# Varying a nanobody against a RimI-like acetylase

The nanobody in this series covered a patch of strands, loops and helices on a ribosomal protein S18 acetylase RimI-like enzyme from Streptosporangiales. All structures and binding outcomes here were computed, and none was measured.

Target sequence: MTVRPATRADIPELVRLREVLADRMAEDAGAPADDDWQEPYAKSLHERLGDPDVAVLVIDGDDGLAACGIGFIFQRFPGPGRWDGRFGYILGMATDPRHRRQGHGRAIMDALMSWYRDNDITRVDLHATSDGEPLYRSMGFTQPYPALTWLA

Starting nanobody: QVQLQESGGGLVQPGGSLRLSCAASGFTSSSYASSWVRQAPGEGREWVSFISSGGAILYYADSVKGRFTIARDNVKNTLYLLMDSLKSDDTAVYYCARHKRKYSLSIDDEELYVWGQGTQVTVSS

On the target, the patch included nonpolar P5, A55, L57 and W115, a loop carrying G50 and P52, and the polar helix residues D118 and N119. The nanobody reached it mainly through its CDR2 and CDR3 loops.

Each design was compared with the parent sequence, meaning the best one up to that point. Below, residues belong to the nanobody unless assigned to the target.

## Design 1

F50→I replaced a CDR2 aromatic ring that rested against target P5. The mutation was predicted to impair binding severely, and the nanobody could not be placed reliably. A flat ring probably fitted against proline better than a branched side chain could.

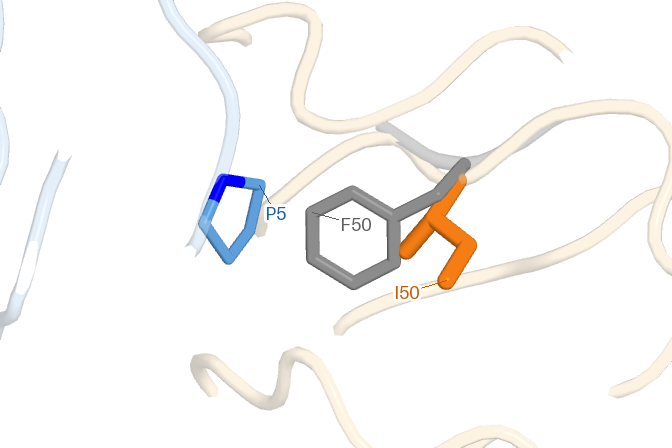
F50→I near target P5, overlaid on the parent's pose, with the old side chain gray, the new one orange and the target blue. Here and below, any dashes link polar atoms that lie close in one sampled model; some don't hold up in repeat predictions, and the text doesn't count them.

## Design 2

I107→A shortened a CDR3 side chain that touched target P5 and T7. This was predicted to impair binding greatly. No dependable complex emerged, perhaps because alanine was too small to cover its share of the proline.

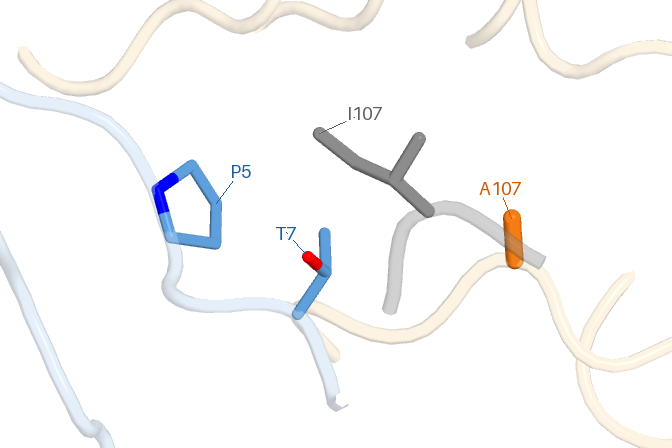
I107→A beside target P5 and T7.

## Design 3

F50→Y added a hydroxyl to the ring on target P5, while G54→D put an acid where the backbone had hydrogen-bonded to target D118. Together they were predicted to impair binding sharply, leaving the bound arrangement uncertain. Repulsion between the aspartates was a plausible cause, although this design did not separate the mutations.

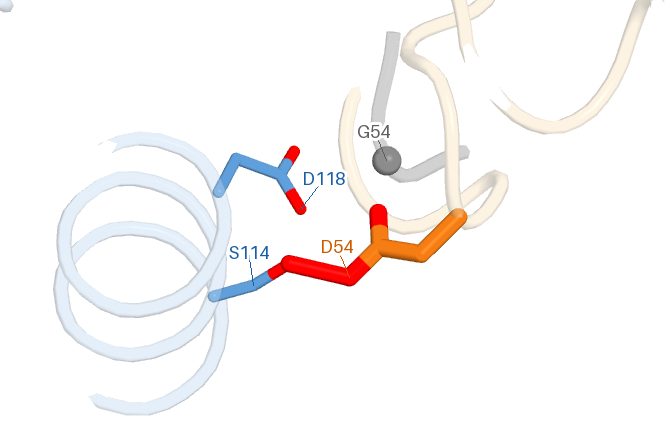
G54→D with target S114 and D118.

## Design 4

S53→G removed a CDR2 serine that hydrogen-bonded to target D118. The change was predicted to improve binding, and this design became the parent sequence.

Glycine made no lasting contact, but S104 now touched target P52 and D109 formed a salt bridge with target R8, while L58 lost its backbone hydrogen bond to target V3. The benefit may have come from this resettling of the loops.

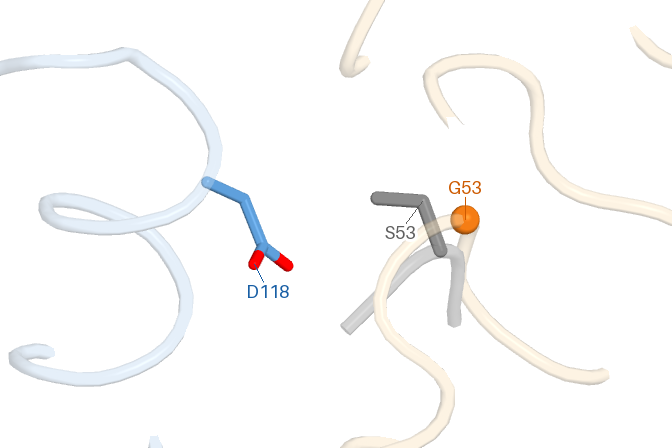
S53→G next to target D118.

## Design 5

A56→T enlarged a CDR2 residue that only grazed target S114. Predicted binding was essentially unchanged, and the mutation was not kept. Threonine did hydrogen-bond to that serine, but such a bond may merely repay the cost of taking both groups away from water.

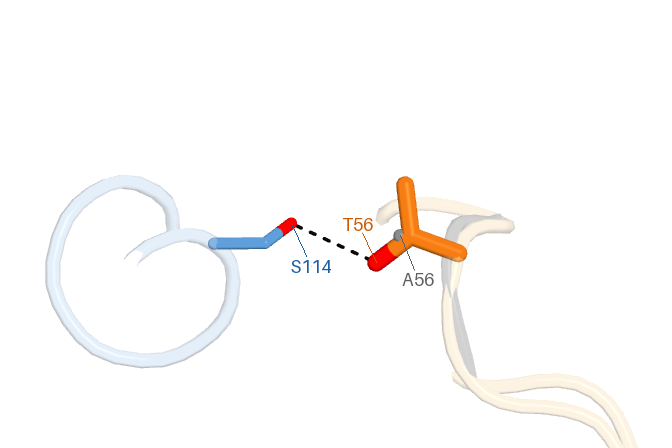
A56→T facing target S114.

## Design 6

Y103→N and S106→Y both changed CDR3. Y103 had lain against target D118 and N119, with a backbone hydrogen bond to target W115, while S106 had just brushed target L49 and G50. The pair was predicted to improve binding and was carried forward.

N103 kept the backbone bond and added a hydrogen bond to target N119, and Y106 settled against target L49 and G50. Elsewhere, L58 regained its bond to target V3, R101 left target P52, and the D109 salt bridge disappeared. An amide plausibly suited the polar helix, and a ring covered more surface than serine, but either could have supplied the gain.

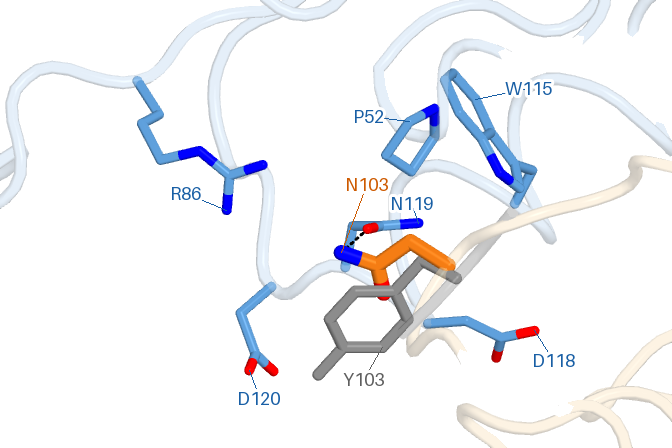
Y103→N among target residues including W115, D118 and N119.

## Design 7

S29→F altered a CDR1 position with no stable target contact, and G53→S restored serine where glycine had scarcely reached target D118. Binding was predicted to improve, so both entered the parent sequence.

F29 made no stable contact either. S53 again hydrogen-bonded to target D118, and N103 gained a bond to that residue's backbone. R101 replaced S104 against target P52. Since removing this serine had helped in design 4, its value may have depended on the new CDR3, or F29 may have acted indirectly.

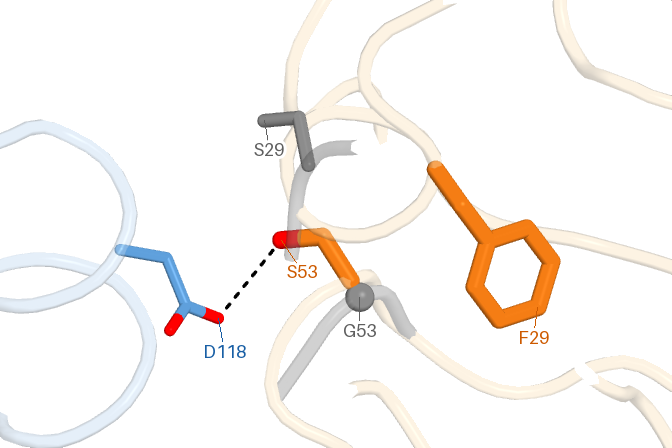
G53→S and S29→F, shown with target D118.

## Design 8

R101→F and N103→V made two CDR3 positions nonpolar. R101 had hydrogen-bonded to the backbone of target G50 and touched target P52, while N103 had bonded to target W115, D118 and N119. The combination was predicted to impair binding severely. F101 had no persistent partner, and V103 merely leaned on target N119, so lost hydrogen bonds at either site were the likely cause.

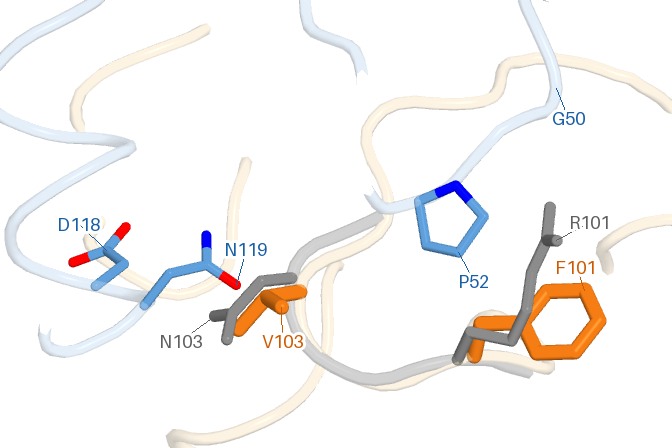
R101→F and N103→V with target G50, P52, D118 and N119.

## Design 9

G54→E replaced the glycine whose backbone bonded to target D118, and Y106→F removed the hydroxyl from a tyrosine that by now hydrogen-bonded to target R8. These mutations were predicted to impair binding.

F106 still covered target L49 and G50 but lacked the bond to the arginine. E54 brought its negative charge against target D118, and N103 lost its bond to target N119. Repulsion, missing bonds or both probably outweighed a new contact between L58 and target T2.

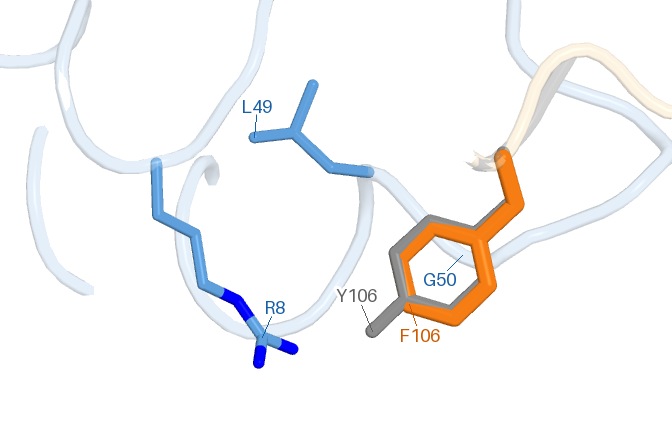
Y106→F beside target R8, L49 and G50.

## Design 10

N103→Y and Y106→N exchanged the asparagine bonded to the target helix and the tyrosine lying by target R8, L49 and G50. The swap was predicted to impair binding greatly.

Y103 touched target D118 and N119 without hydrogen bonds, and N106 reached only target G50. New contacts from I107 to target T7 and from D108 to target R8 apparently could not compensate for the poorer fit.

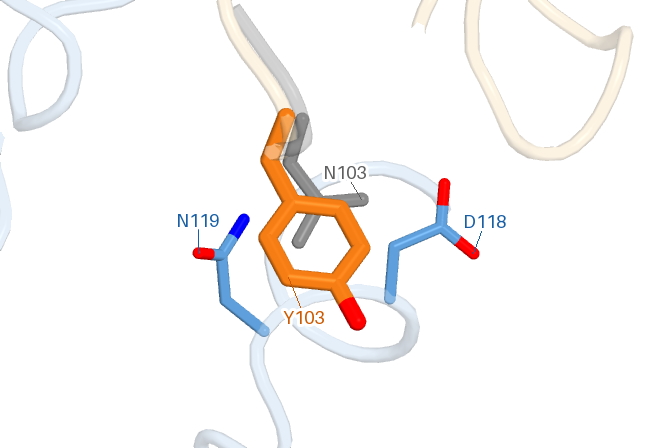
N103→Y against target D118 and N119.

## Design 11

F50→Y, this time alone, modified the ring resting on target P5. Binding was predicted to stay about the same, and the parent sequence was retained. Tyrosine preserved the proline contact, supporting a need for an aromatic ring. It also pointed to G54→D as the trouble in design 3, although the parent sequence had since changed.

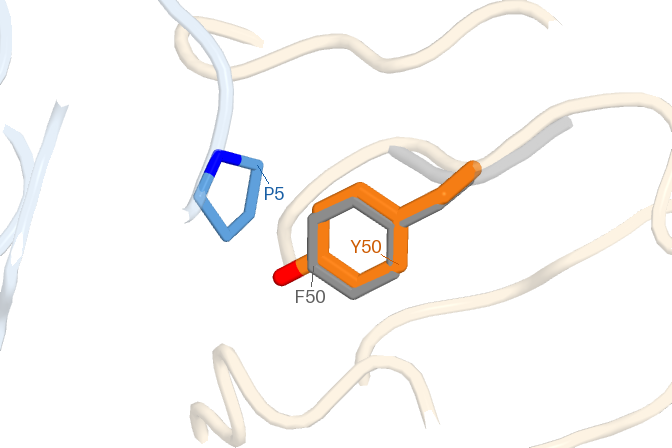
F50→Y alongside target P5.

## Design 12

R101→P replaced the arginine that engaged target G50 and P52. It was predicted to impair binding markedly. Proline still touched target P52, and I107 picked up target T7, but the hydrogen bond to target G50 was gone. Proline has no donor for that bond and may also have constrained CDR3 unfavorably.

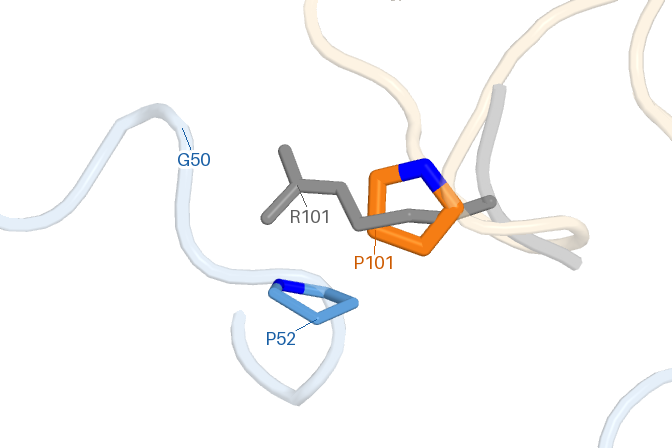
R101→P near target G50 and P52.

## Design 13

I57→Q changed a CDR2 residue nestled among target R4, P5, L57 and A111, while Y106→T removed the ring beside target R8, L49 and G50. The two were predicted to impair binding severely.

The nanobody shifted, with Q57 touching target W115 and bonding to target D118. T106 stayed on target L49 and G50 and bonded to the backbone of target A6. Although A56 and Y59 gained contacts, F50, S53 and G54 lost theirs. Glutamine may have been too polar for the isoleucine's niche, but its effect was not isolated.

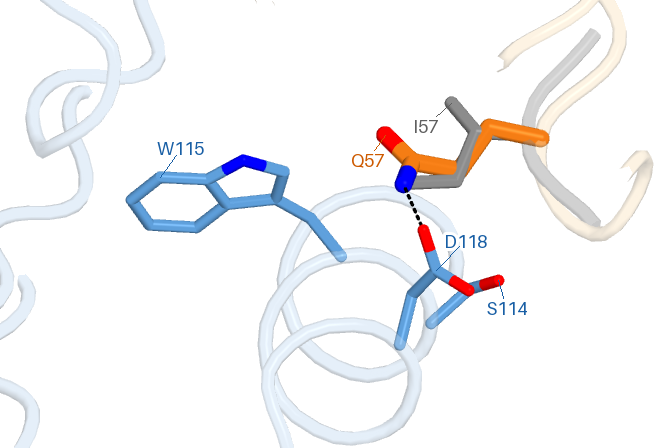
I57→Q with target S114, W115 and D118, the parent nanobody overlaid on the new pose.

## Design 14

Y59→A removed a CDR2 ring lying on target R4, and R101→K changed the basic residue at target G50 and P52. Little difference in binding was predicted, and neither was adopted.

Lysine reproduced the arginine's contacts, presumably because it too is a long hydrogen-bond donor. A59 only skimmed target R4 and P5, and S53 and L58 lost their hydrogen bonds. These losses were either cheap or offset by the lysine.

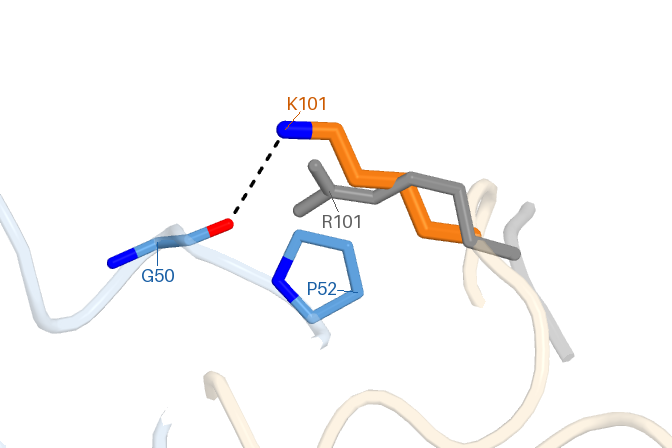
R101→K beside target G50 and P52.

## Design 15

L105→F enlarged a CDR3 side chain seated among target P5, A55 and W115. This was predicted to impair binding drastically, and no trustworthy placement was found. As both residues are hydrophobic, the ring was probably too bulky or rigid for the space.

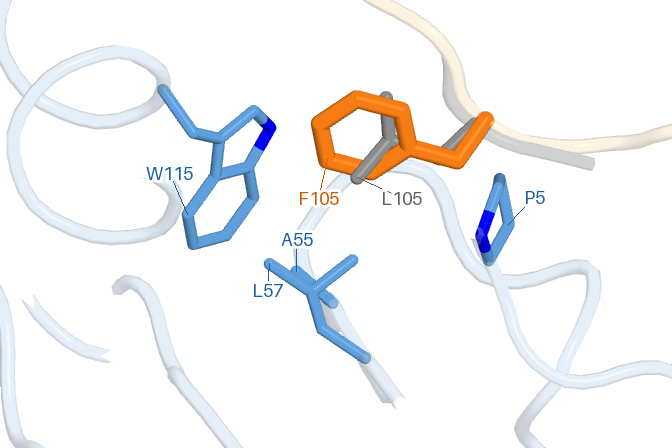
L105→F amid target P5, A55, L57 and W115.

## Design 16

Y106→N alone replaced the tyrosine that bonded to target R8 and covered target L49 and G50. The mutation was predicted to impair binding. N106 touched only target G50, and R101 lost its hold on the target loop, suggesting that the ring also supported its neighbor. Design 10 had fared worse still from the same parent sequence, implying a separate cost for N103→Y.

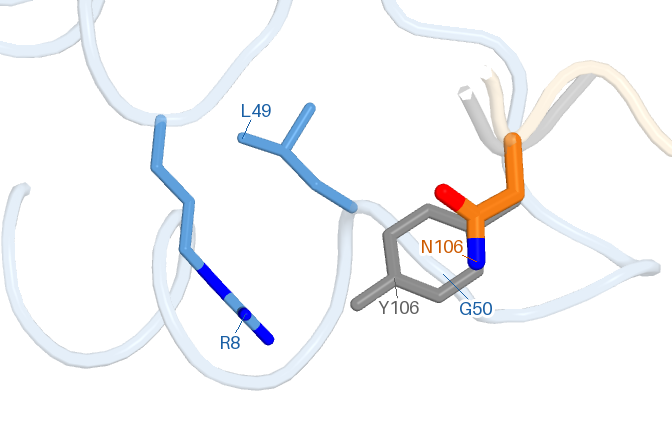
Y106→N with target R8, L49 and G50.

## Design 17

Y59→V substituted a short, branched side chain for the ring on target R4. It was predicted to impair binding greatly.

Valine still touched that arginine, but I57 no longer did. F50 also left target P5, and L58 lost its backbone bond to target V3. Because alanine had been tolerated in design 14, albeit alongside another mutation, valine's branching near the backbone seemed a likelier cause than loss of the ring.

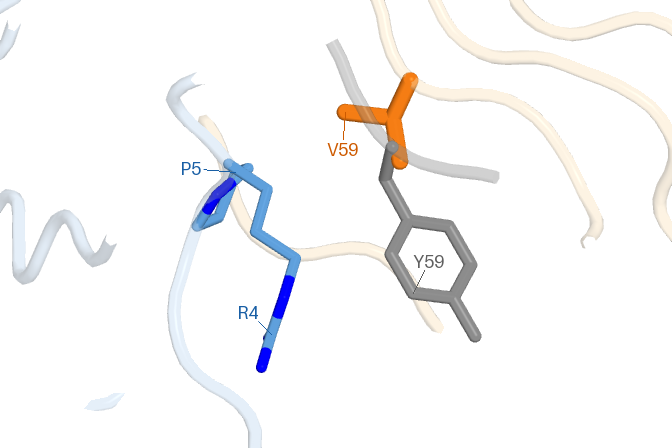
Y59→V near target R4 and P5.

## What the predictions favored

Design 7 was the best overall and was predicted to improve binding greatly over the start. It carried S29→F, Y103→N and S106→Y, with position 53 back at serine.

Final nanobody: QVQLQESGGGLVQPGGSLRLSCAASGFTFSSYASSWVRQAPGEGREWVSFISSGGAILYYADSVKGRFTIARDNVKNTLYLLMDSLKSDDTAVYYCARHKRKNSLYIDDEELYVWGQGTQVTVSS

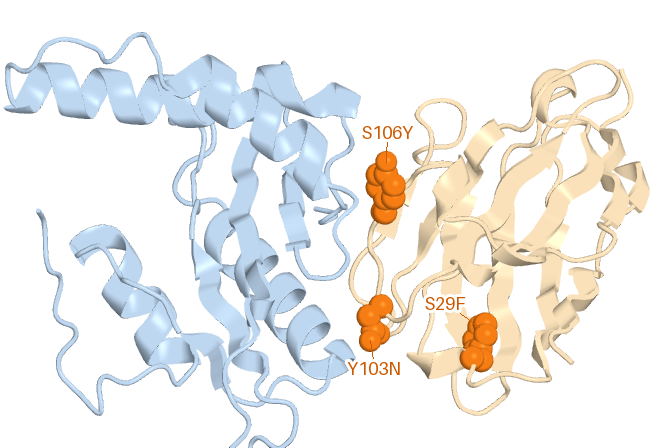
The final complex, with the target pale blue, the nanobody pale orange and side chains that differ from the start as orange spheres.

The predictions favored a closely fitted nonpolar cluster around target P5: an aromatic ring at 50, leucine at 105, isoleucine at 107 and, less certainly, isoleucine at 57. Around it, they favored a long hydrogen-bond donor at 101 for the backbone of target G50, asparagine at 103 for the target helix, and tyrosine at 106 to span target R8, L49 and G50. S53 and G54 bonded to target D118, while framework K65, which was never varied, paired with target D60.

The changes to avoid, by these predictions, were acids at 54, valine at 59, loss of hydrogen bonding at 101 or 103, and small side chains at 106. Within the cluster, hydrophobicity alone was not enough: isoleucine at 50, phenylalanine at 105 and alanine at 107 were all strongly disfavored, suggesting that size and shape had to match as well.